# Design review: a minibinder for an antitoxin SocA-like Panacea domain-containing protein

The target is an antitoxin SocA-like Panacea domain-containing protein.

Target sequence: MSGYDALNVSNNILERSFRENTPVSPMKLQKILYFAAAEYAKATGRPLLDGNFEAWQYGPVLRSVYSEFKGYGARPITSYSTDARGVASIIREDQDPALATVLDKVWRGTKGRSAVELSRDTHAPGSAWSSAYRRGGNSRIDFDDMRSDESYVPLLGFNA

Starting binder: GVVIRERGLPDEVLDEIAELFPPMKVERDGDETTITVEVDFSDRDDVRLLAAILERIAAARRAR

Backbone model:
């Protein structure tokens, strides 16, 4: 496993949110992270995140990110995630052009959508979420299923 | 977990509850909605989320 810390990648997304004054709630953040992870896997063959999405009823969830931001409820996230020393970190996008491309593409496709709309986009027939959800118990979404998942692509306006 | 049963809950209210992002399962049976929420009562964020769900349901009842 060689993926980035999910809280740090969350901060890369939140940086866009803060810079553009475009709100991101905890639920919306999870869906953006999922689409970024799936697109990064397609582009690179590698996991974006050091962790596994679970198939919750309302779409893919990373537990570490859930725990960090759940206190916002439906409200926009207004602060970066920080480490135990209070330091906020982001991933150096100039050192990973695939990450930069993926985050920009996913941000453009998601920033104007509601969290519930994005949740529904993860539920399309044949989605990686649906395969894991059928197994029950908040089952992990398999990496190869996520990498192969094209179900959301037209819904977010990406080229196939 | 905490089980909430509500008849006649509008779809848009359920969407608002989902956007609070609680750790929940939702089942519909006819006009009855059952929401099961996993709550750690020592975790004030969990308690706040539960309270927000209940308040939104109460508001929906007042509107009908």
């Amino acid at each position: 496993m060689s993926g980035y810390d999910a809280l740090n990648v969350s901060n890369n997304i939140l940086e866009r949110s803060f810079r553009e004054n475009t709100p991101v709630s905890p639920m919306k953040l999870q869906k953006i992270l999922y689409f970024a992870a799936a697109e990064y896997a397609k582009a690179t063959g590698r996991p974006l995140l050091d962790g596994n999405f679970e198939a919750w009823q309302y779409g893919p969830v990373l537990r570490s990110v859930y725990s960090e931001f759940k206190g916002y409820g439906a409200r926009p996230i207004t602060s970066y995630s920080t480490d135990a020393r209070g330091v906020a970190s982001i991933i150096r996008e100039d050192q990973d052009p695939a990450l930069a491309t993926v985050l920009d593409k996913v941000w453009r496709g998601t920033k104007g959508r509601s969290a519930v709309e994005l949740s529904r986009d993860t539920h399309a027939p044949g989605s990686a979420w649906s395969s894991a959800y059928r197994r029950g118990g908040n089952s992990r979404i398999d990496f190869d299923d996520m990498r192969s998942d094209e179900s959301y692509v037209p819904l977010l306006g990406f080229n196939a | 977990g905490v089980v909430i049963r509500e008849r006649g809950l509008p779809d848009e209210v359920l969407d608002e509850i989902a956007e609070l992002f609680p750790p929940m399962k939702v089942e519909r049976d006819g006009d009855e909605t059952t929401i099961t929420v996993e709550v750690d009562f020592s975790d004030r964020d969990d308690v706040r989320l539960l309270a927000a769900i209940l308040e939104r349901i109460a508001a929906a009842r007042r509107a009908r």

All structures and binding effects here are computed rather than measured, and may be mistaken.

## 1. L20W, V26I and D45N

In the starting binder, the first reference, L20 in helix 1 grazes target G73 and A74. V26 in strand 2 meets target Y58 and forms a backbone hydrogen bond with Q57, while D45 in helix 2 lies against target K70 and G71.

The variant is predicted to bind much more weakly. I26 and N45 keep the old contacts and W20 rests on target A74, but binder D15 and M24 lose target V116 and Y58, respectively. The bulky tryptophan may shift the binder, though its effect is not isolated.

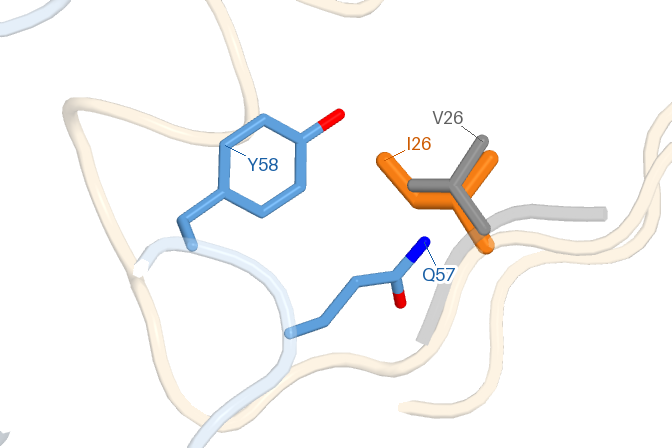
V26I beside target Q57 and Y58, with the old side chain gray, the new one orange and target residues blue. Here and below, any dashes link polar atoms that lie close in one sampled model; the text goes by what most predictions agree on, which may be fewer bonds.

## 2. D15N, L20F and P23D

Binder D15 in helix 1 contacts target V116, L20 skims target G73 and A74, and loop residue P23 sits against target W56.

Predicted binding is sharply reduced. F20 settles on G73 and A74 and D23 stays on W56, but N15 has no stable partner, and binder F21 leaves target P26, M27 and Q30. Losing the charge at 15 or placing one against an aromatic ring could each contribute.

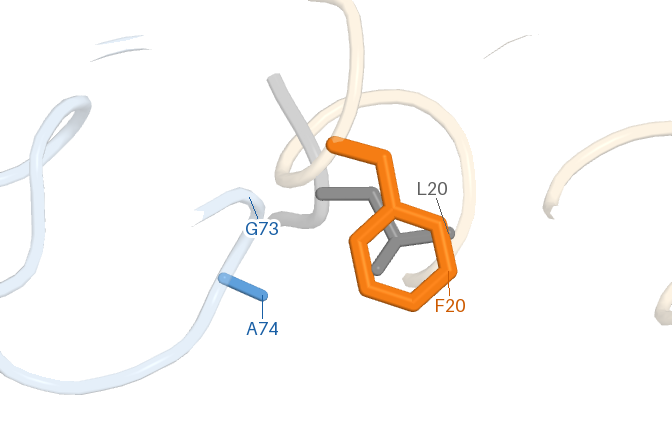
L20F with target G73 and A74.

## 3. A18L, L20E and L49I

Binder A18 in helix 1 rests on target Y58. L20 only brushes target G73 and A74, as L49 in helix 2 does target Y66, K70 and G73.

This variant ranks far worse and yields no reliable binding geometry. Leucine may crowd Y58, and glutamate may suit the small, uncharged G73 and A74 poorly.

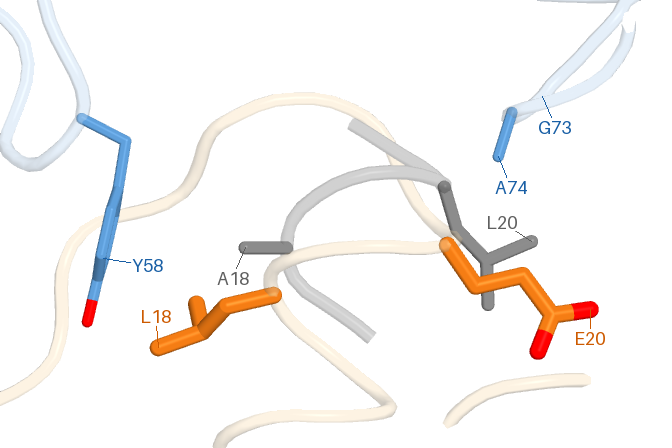
L20E and A18L near target Y58, G73 and A74.

## 4. A18V, E19D and D43R

Binder A18 contacts target Y58, its neighbor E19 touches target V116, and loop residue D43 forms a salt bridge with target K70.

The substitutions are predicted to weaken binding greatly, leaving the binder's placement uncertain. Arginine would turn attraction to K70 into repulsion, although the changes in helix 1 may also matter.

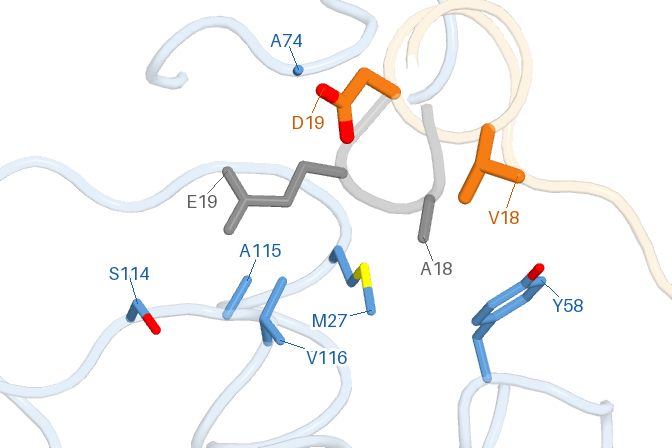
E19D and A18V among target residues including M27, Y58, A74 and V116.

## 5. F21Y

Binder F21, in the loop after helix 1, nestles among target P26, M27, Q30, V61 and Y66, with a backbone hydrogen bond to Y66.

The variant is predicted to bind more tightly and becomes the reference. Yet Y21 only grazes Y66. Binder E19 moves off target V116 to hydrogen-bond with target S25 and lie against M27 and A74. The gain may therefore come from reseating the helix more than from any contact of the added hydroxyl.

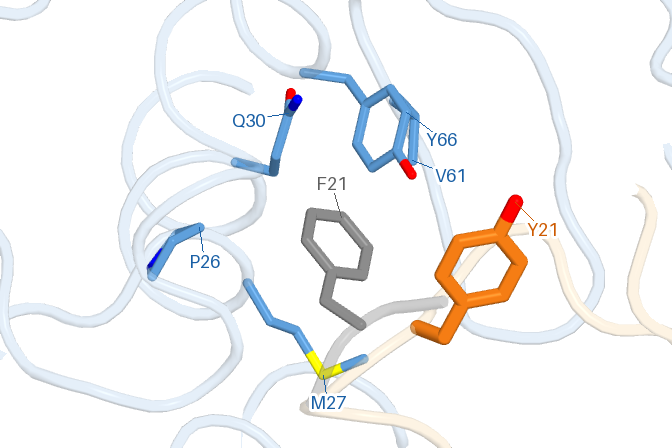
F21Y with target P26, M27, Q30, V61 and Y66.

## 6. D15F, Y21F and M24L

Binder D15 now touches target V116 and forms a salt bridge with R120. Y21 skims target Y66, and M24 in strand 2 contacts target Y58.

Predicted binding is improved, and all three substitutions carry forward. F15 spreads over target M27, Y58, A115, V116 and S119, where hydrophobic burial may compensate for the lost salt bridge. L24 keeps Y58, and binder P22 gains target Y66. The restored F21 does not regain its original contacts. No one substitution can take the credit.

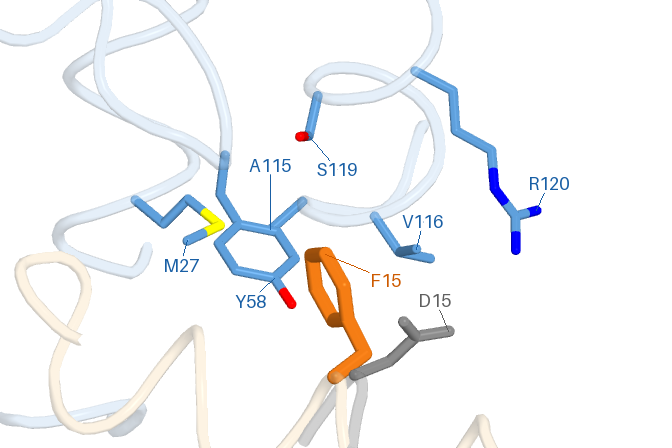
D15F with target M27, Y58, A115, V116, S119 and R120.

## 7. L14A, E19G and L49R

Binder L14 in helix 1 and L49 are peripheral, grazing target Y58 and the K70/G73 region, respectively. E19 hydrogen-bonds to target S25 and contacts M27 and A74.

The variant is far inferior by the score, with no dependable model of the complex. Glycine removes the hydrogen-bonding side chain and tends to destabilize helices, while replacing the leucines may disturb the binder's own packing.

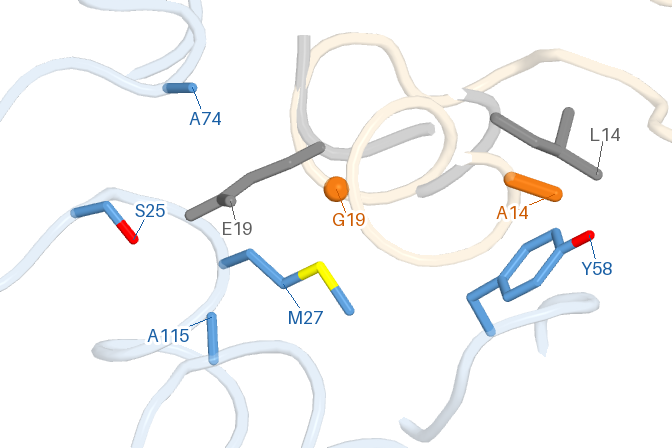
E19G and L14A near target S25, M27, Y58, A74 and A115.

## 8. F15W, K25E and R48E

Binder F15 covers target M27, Y58, A115, V116 and S119, and K25 in strand 2 brushes target Q57. R48 in helix 2 hydrogen-bonds to the backbone of target G71, close to the likewise positive R75.

The variant ranks worse. W15 trades M27 and A115 for target R120 and H123, E25 stays marginal, and E48 has no lasting contact. Removing the repulsion from R75 may not repay the lost hydrogen bond, or the larger ring may fit less well.

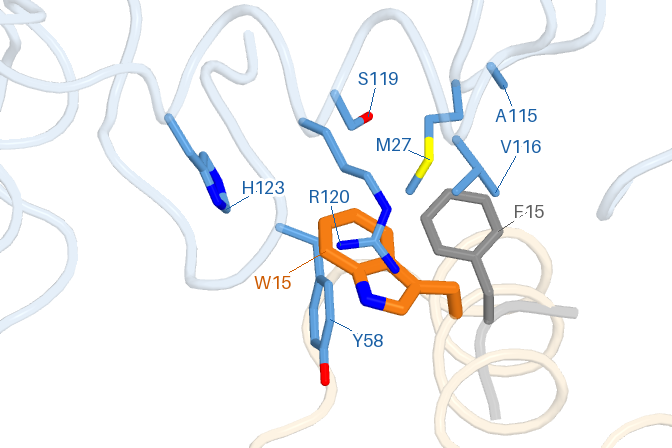
F15W among target residues including M27, Y58, V116, R120 and H123.

## 9. F15D, K25R and V37L

Binder F15 occupies the patch around target Y58 and V116, K25 lightly touches target Q57, and V37 in strand 3 has no regular target contact.

Together these are predicted to strengthen binding, giving a new reference. D15 hydrogen-bonds to Y58, touches V116 and regains the salt bridge with target R120, so well-placed polar interactions may substitute for aromatic burial. R25 remains marginal and L37 stays off the interface; contacts do not reveal what either contributes.

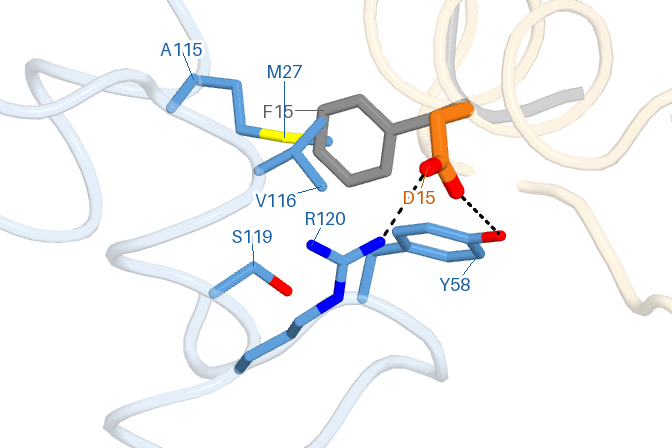
F15D with target M27, Y58, A115, V116, S119 and R120.

## 10. E19D

Binder E19 hydrogen-bonds to target S25 and lies along M27, A74 and A115.

The variant is predicted to bind more weakly. D19 retains only A74, and binder D15 loses its hydrogen bond to target Y58. The charge is the same but the side chain is one methylene shorter, so reach appears to matter here.

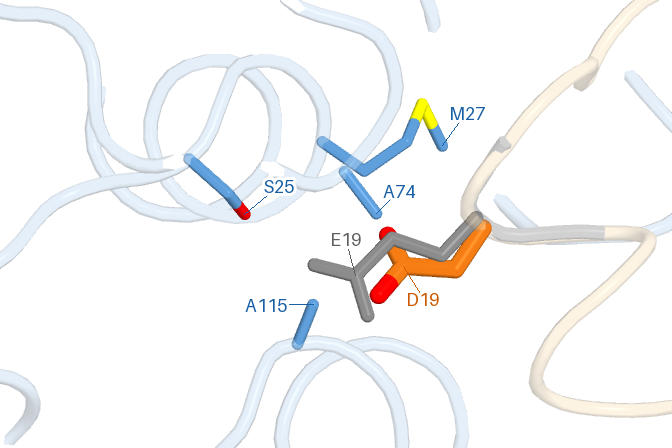
E19D with target S25, M27, A74 and A115.

## 11. D15W, P22E and D45Q

Binder D15 engages target Y58, V116 and R120. Loop residue P22 sits against target M27, W56 and Y66, and D45 touches target G71.

Predicted binding is greatly reduced. W15 makes broad contact but gives up the hydrogen bond and salt bridge. E22 gains a salt bridge with target K31 and loses Y66, while Q45 keeps G71. The new contacts may not make up for aspartate's polar pairing and proline's rigidity.

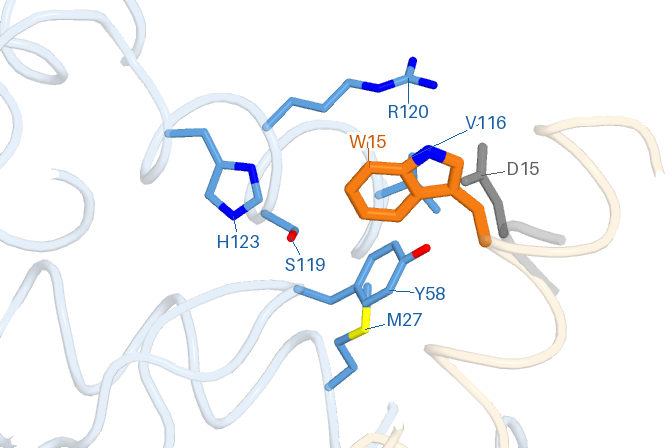
D15W among target residues including M27, Y58, V116 and R120.

## 12. L14A, P23D and L37V

Binder L14 skims target Y58, P23 rests on target W56 and Y66, and L37 lies away from the interface.

This variant ranks far worse, and its position on the target is unresolved. Aspartate is probably a poor replacement for proline against aromatic rings, and the smaller residues at 14 and 37 could loosen the fold.

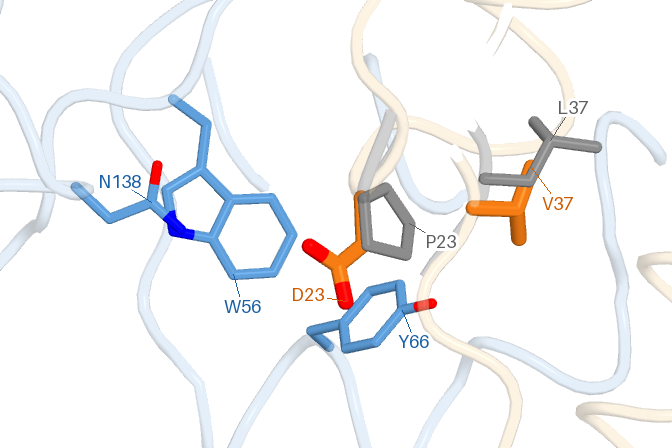
P23D and L37V, shown with target W56, Y66 and N138.

## 13. L14Y, D43S and D46E

Binder L14 has only slight contact with target Y58, while D43 and helix 2 residue D46 both form salt bridges with target K70.

The variant is predicted to bind far more weakly and finds no convincing placement. Serine removes one charge partner of K70 and glutamate may misplace the other, though Y14 could also be responsible.

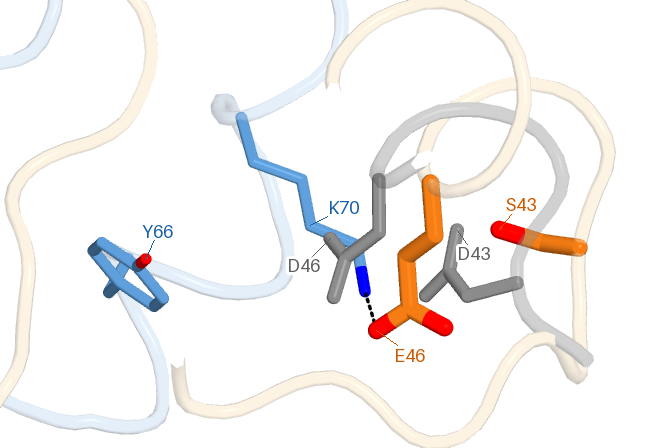
D46E and D43S near target Y66 and K70.

## 14. D45N

Binder D45 lies against target G71.

Predicted binding is essentially unchanged, and the reference keeps D45. N45 touches both G71 and target K70, so negative charge seems dispensable here. This also points to L20W or V26I as the problem in variant 1, although the background differs.

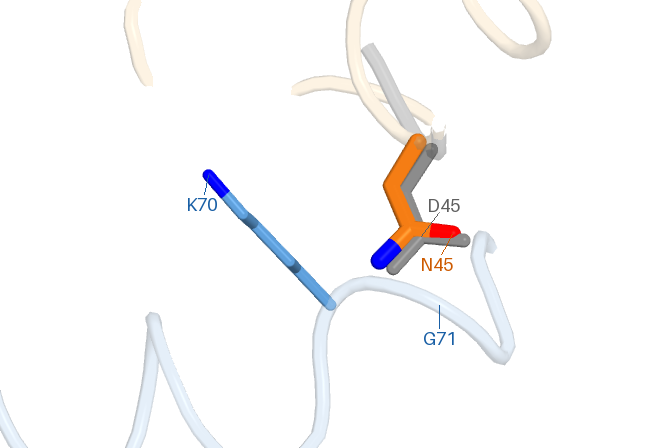
D45N with target K70 and G71.

## 15. E19Y, D43V and R48M

Binder E19 hydrogen-bonds to target S25, D43 pairs with target K70, and R48 hydrogen-bonds to the backbone of target G71.

The variant is far inferior by the score, with no trustworthy bound arrangement. Each substitution replaces a charged side chain that made a specific polar interaction, which plausibly explains the combined loss.

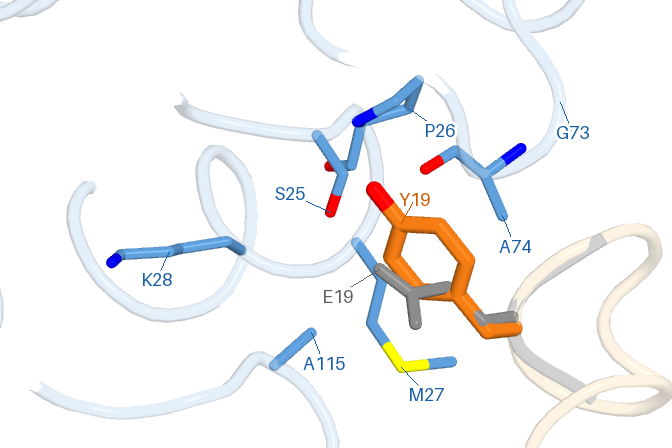
E19Y near target S25, M27, A74 and A115, with the variant overlaid on the reference's pose.

## 16. E19D, L20W and D43L

Binder E19 reaches target S25, L20 now rests on target G73 and A74, and D43 pairs with target K70.

These substitutions are predicted to weaken binding severely, and the complex is poorly defined. E19D was unfavorable alone; tryptophan's bulk and the lost salt bridge probably add to its cost.

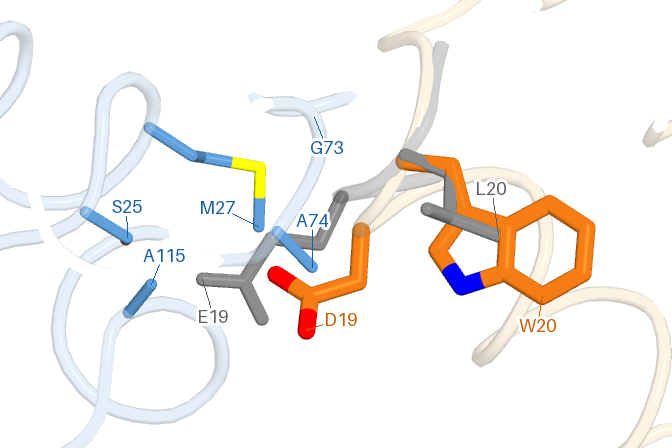
E19D and L20W with target S25, M27, G73, A74 and A115.

## 17. F21R, P22A and D45H

Binder F21 brushes target Y66, P22 contacts target M27, W56 and Y66, and D45 touches target G71.

The variant ranks far worse and has no reliable docking geometry. Losing both the aromatic ring and the proline may unsettle the loop; the role of H45 is unknown.

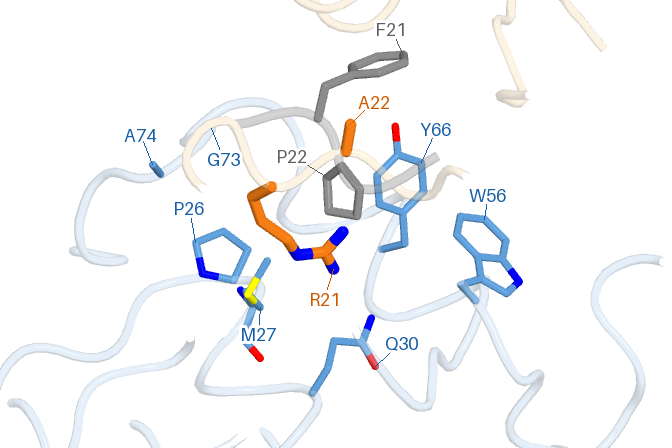
F21R and P22A among target residues including M27, W56 and Y66.

## 18. L24P, R25N and D45R

Binder L24 grazes target Q57 and Y58, R25 grazes Q57, and D45 meets target G71.

Predicted binding is much reduced. P24 contacts target W56 and makes a backbone hydrogen bond with Q57, and N25 remains peripheral. R45 brings a positive charge close to target K70. That repulsion is a plausible cause, as is strain from proline in the strand.

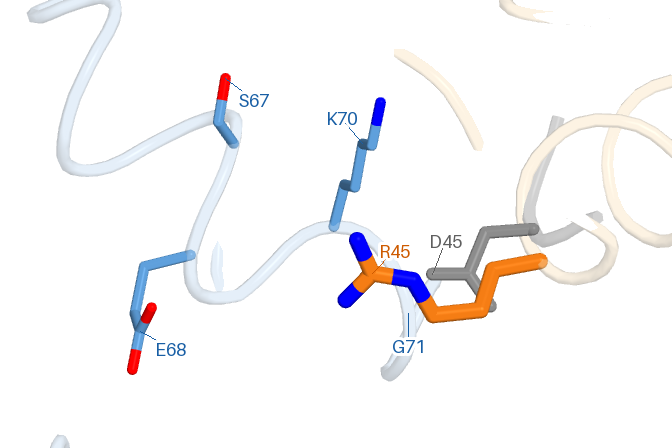
D45R with target S67, E68, K70 and G71.

## The best design

Variant 9 ranks best overall. It is predicted to bind much more tightly than the start, with a confidently modelled interface.

Final binder: GVVIRERGLPDEVLDEIAELFPPLRVERDGDETTITLEVDFSDRDDVRLLAAILERIAAARRAR

Positions 15 and 21 have returned to their original residues, leaving M24L, K25R and V37L. None was tested alone, and their sparse target contacts do not explain the gain; they may act through the binder's fold or seating.

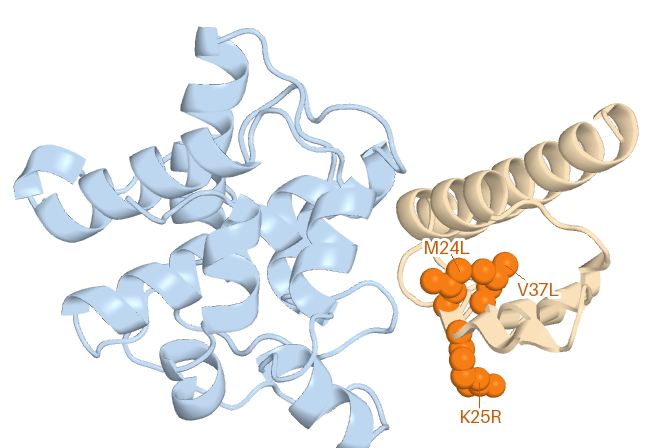
The final complex, with the target pale blue, the binder pale orange and side chains that differ from the start as orange spheres.

## What this target wants

In helix 1, the predictions favor binder D15 against target Y58 and R120, although phenylalanine also appears workable there. Position 19 wants glutamate, long enough to reach target S25, and this preference is supported by a single substitution. A small A18 and a medium hydrophobic L20 appear to suit target Y58 and G73/A74.

The following loop is best served by an aromatic residue at 21 and prolines at 22 and 23, the prolines facing target W56 and Y66. The backbone of binder V26 hydrogen-bonds to target Q57. Around helix 2, the predictions favor aspartates at 43 and 46 for target K70 and arginine at 48 for the backbone of target G71, while 45 accepts aspartate or asparagine.

Avoid shortening E19. The predictions also argue against tryptophan at 15, larger residues at 18 or 20, replacing L14 or the loop prolines, and positive charge near target K70, but these cautions rest on combined substitutions and are less certain.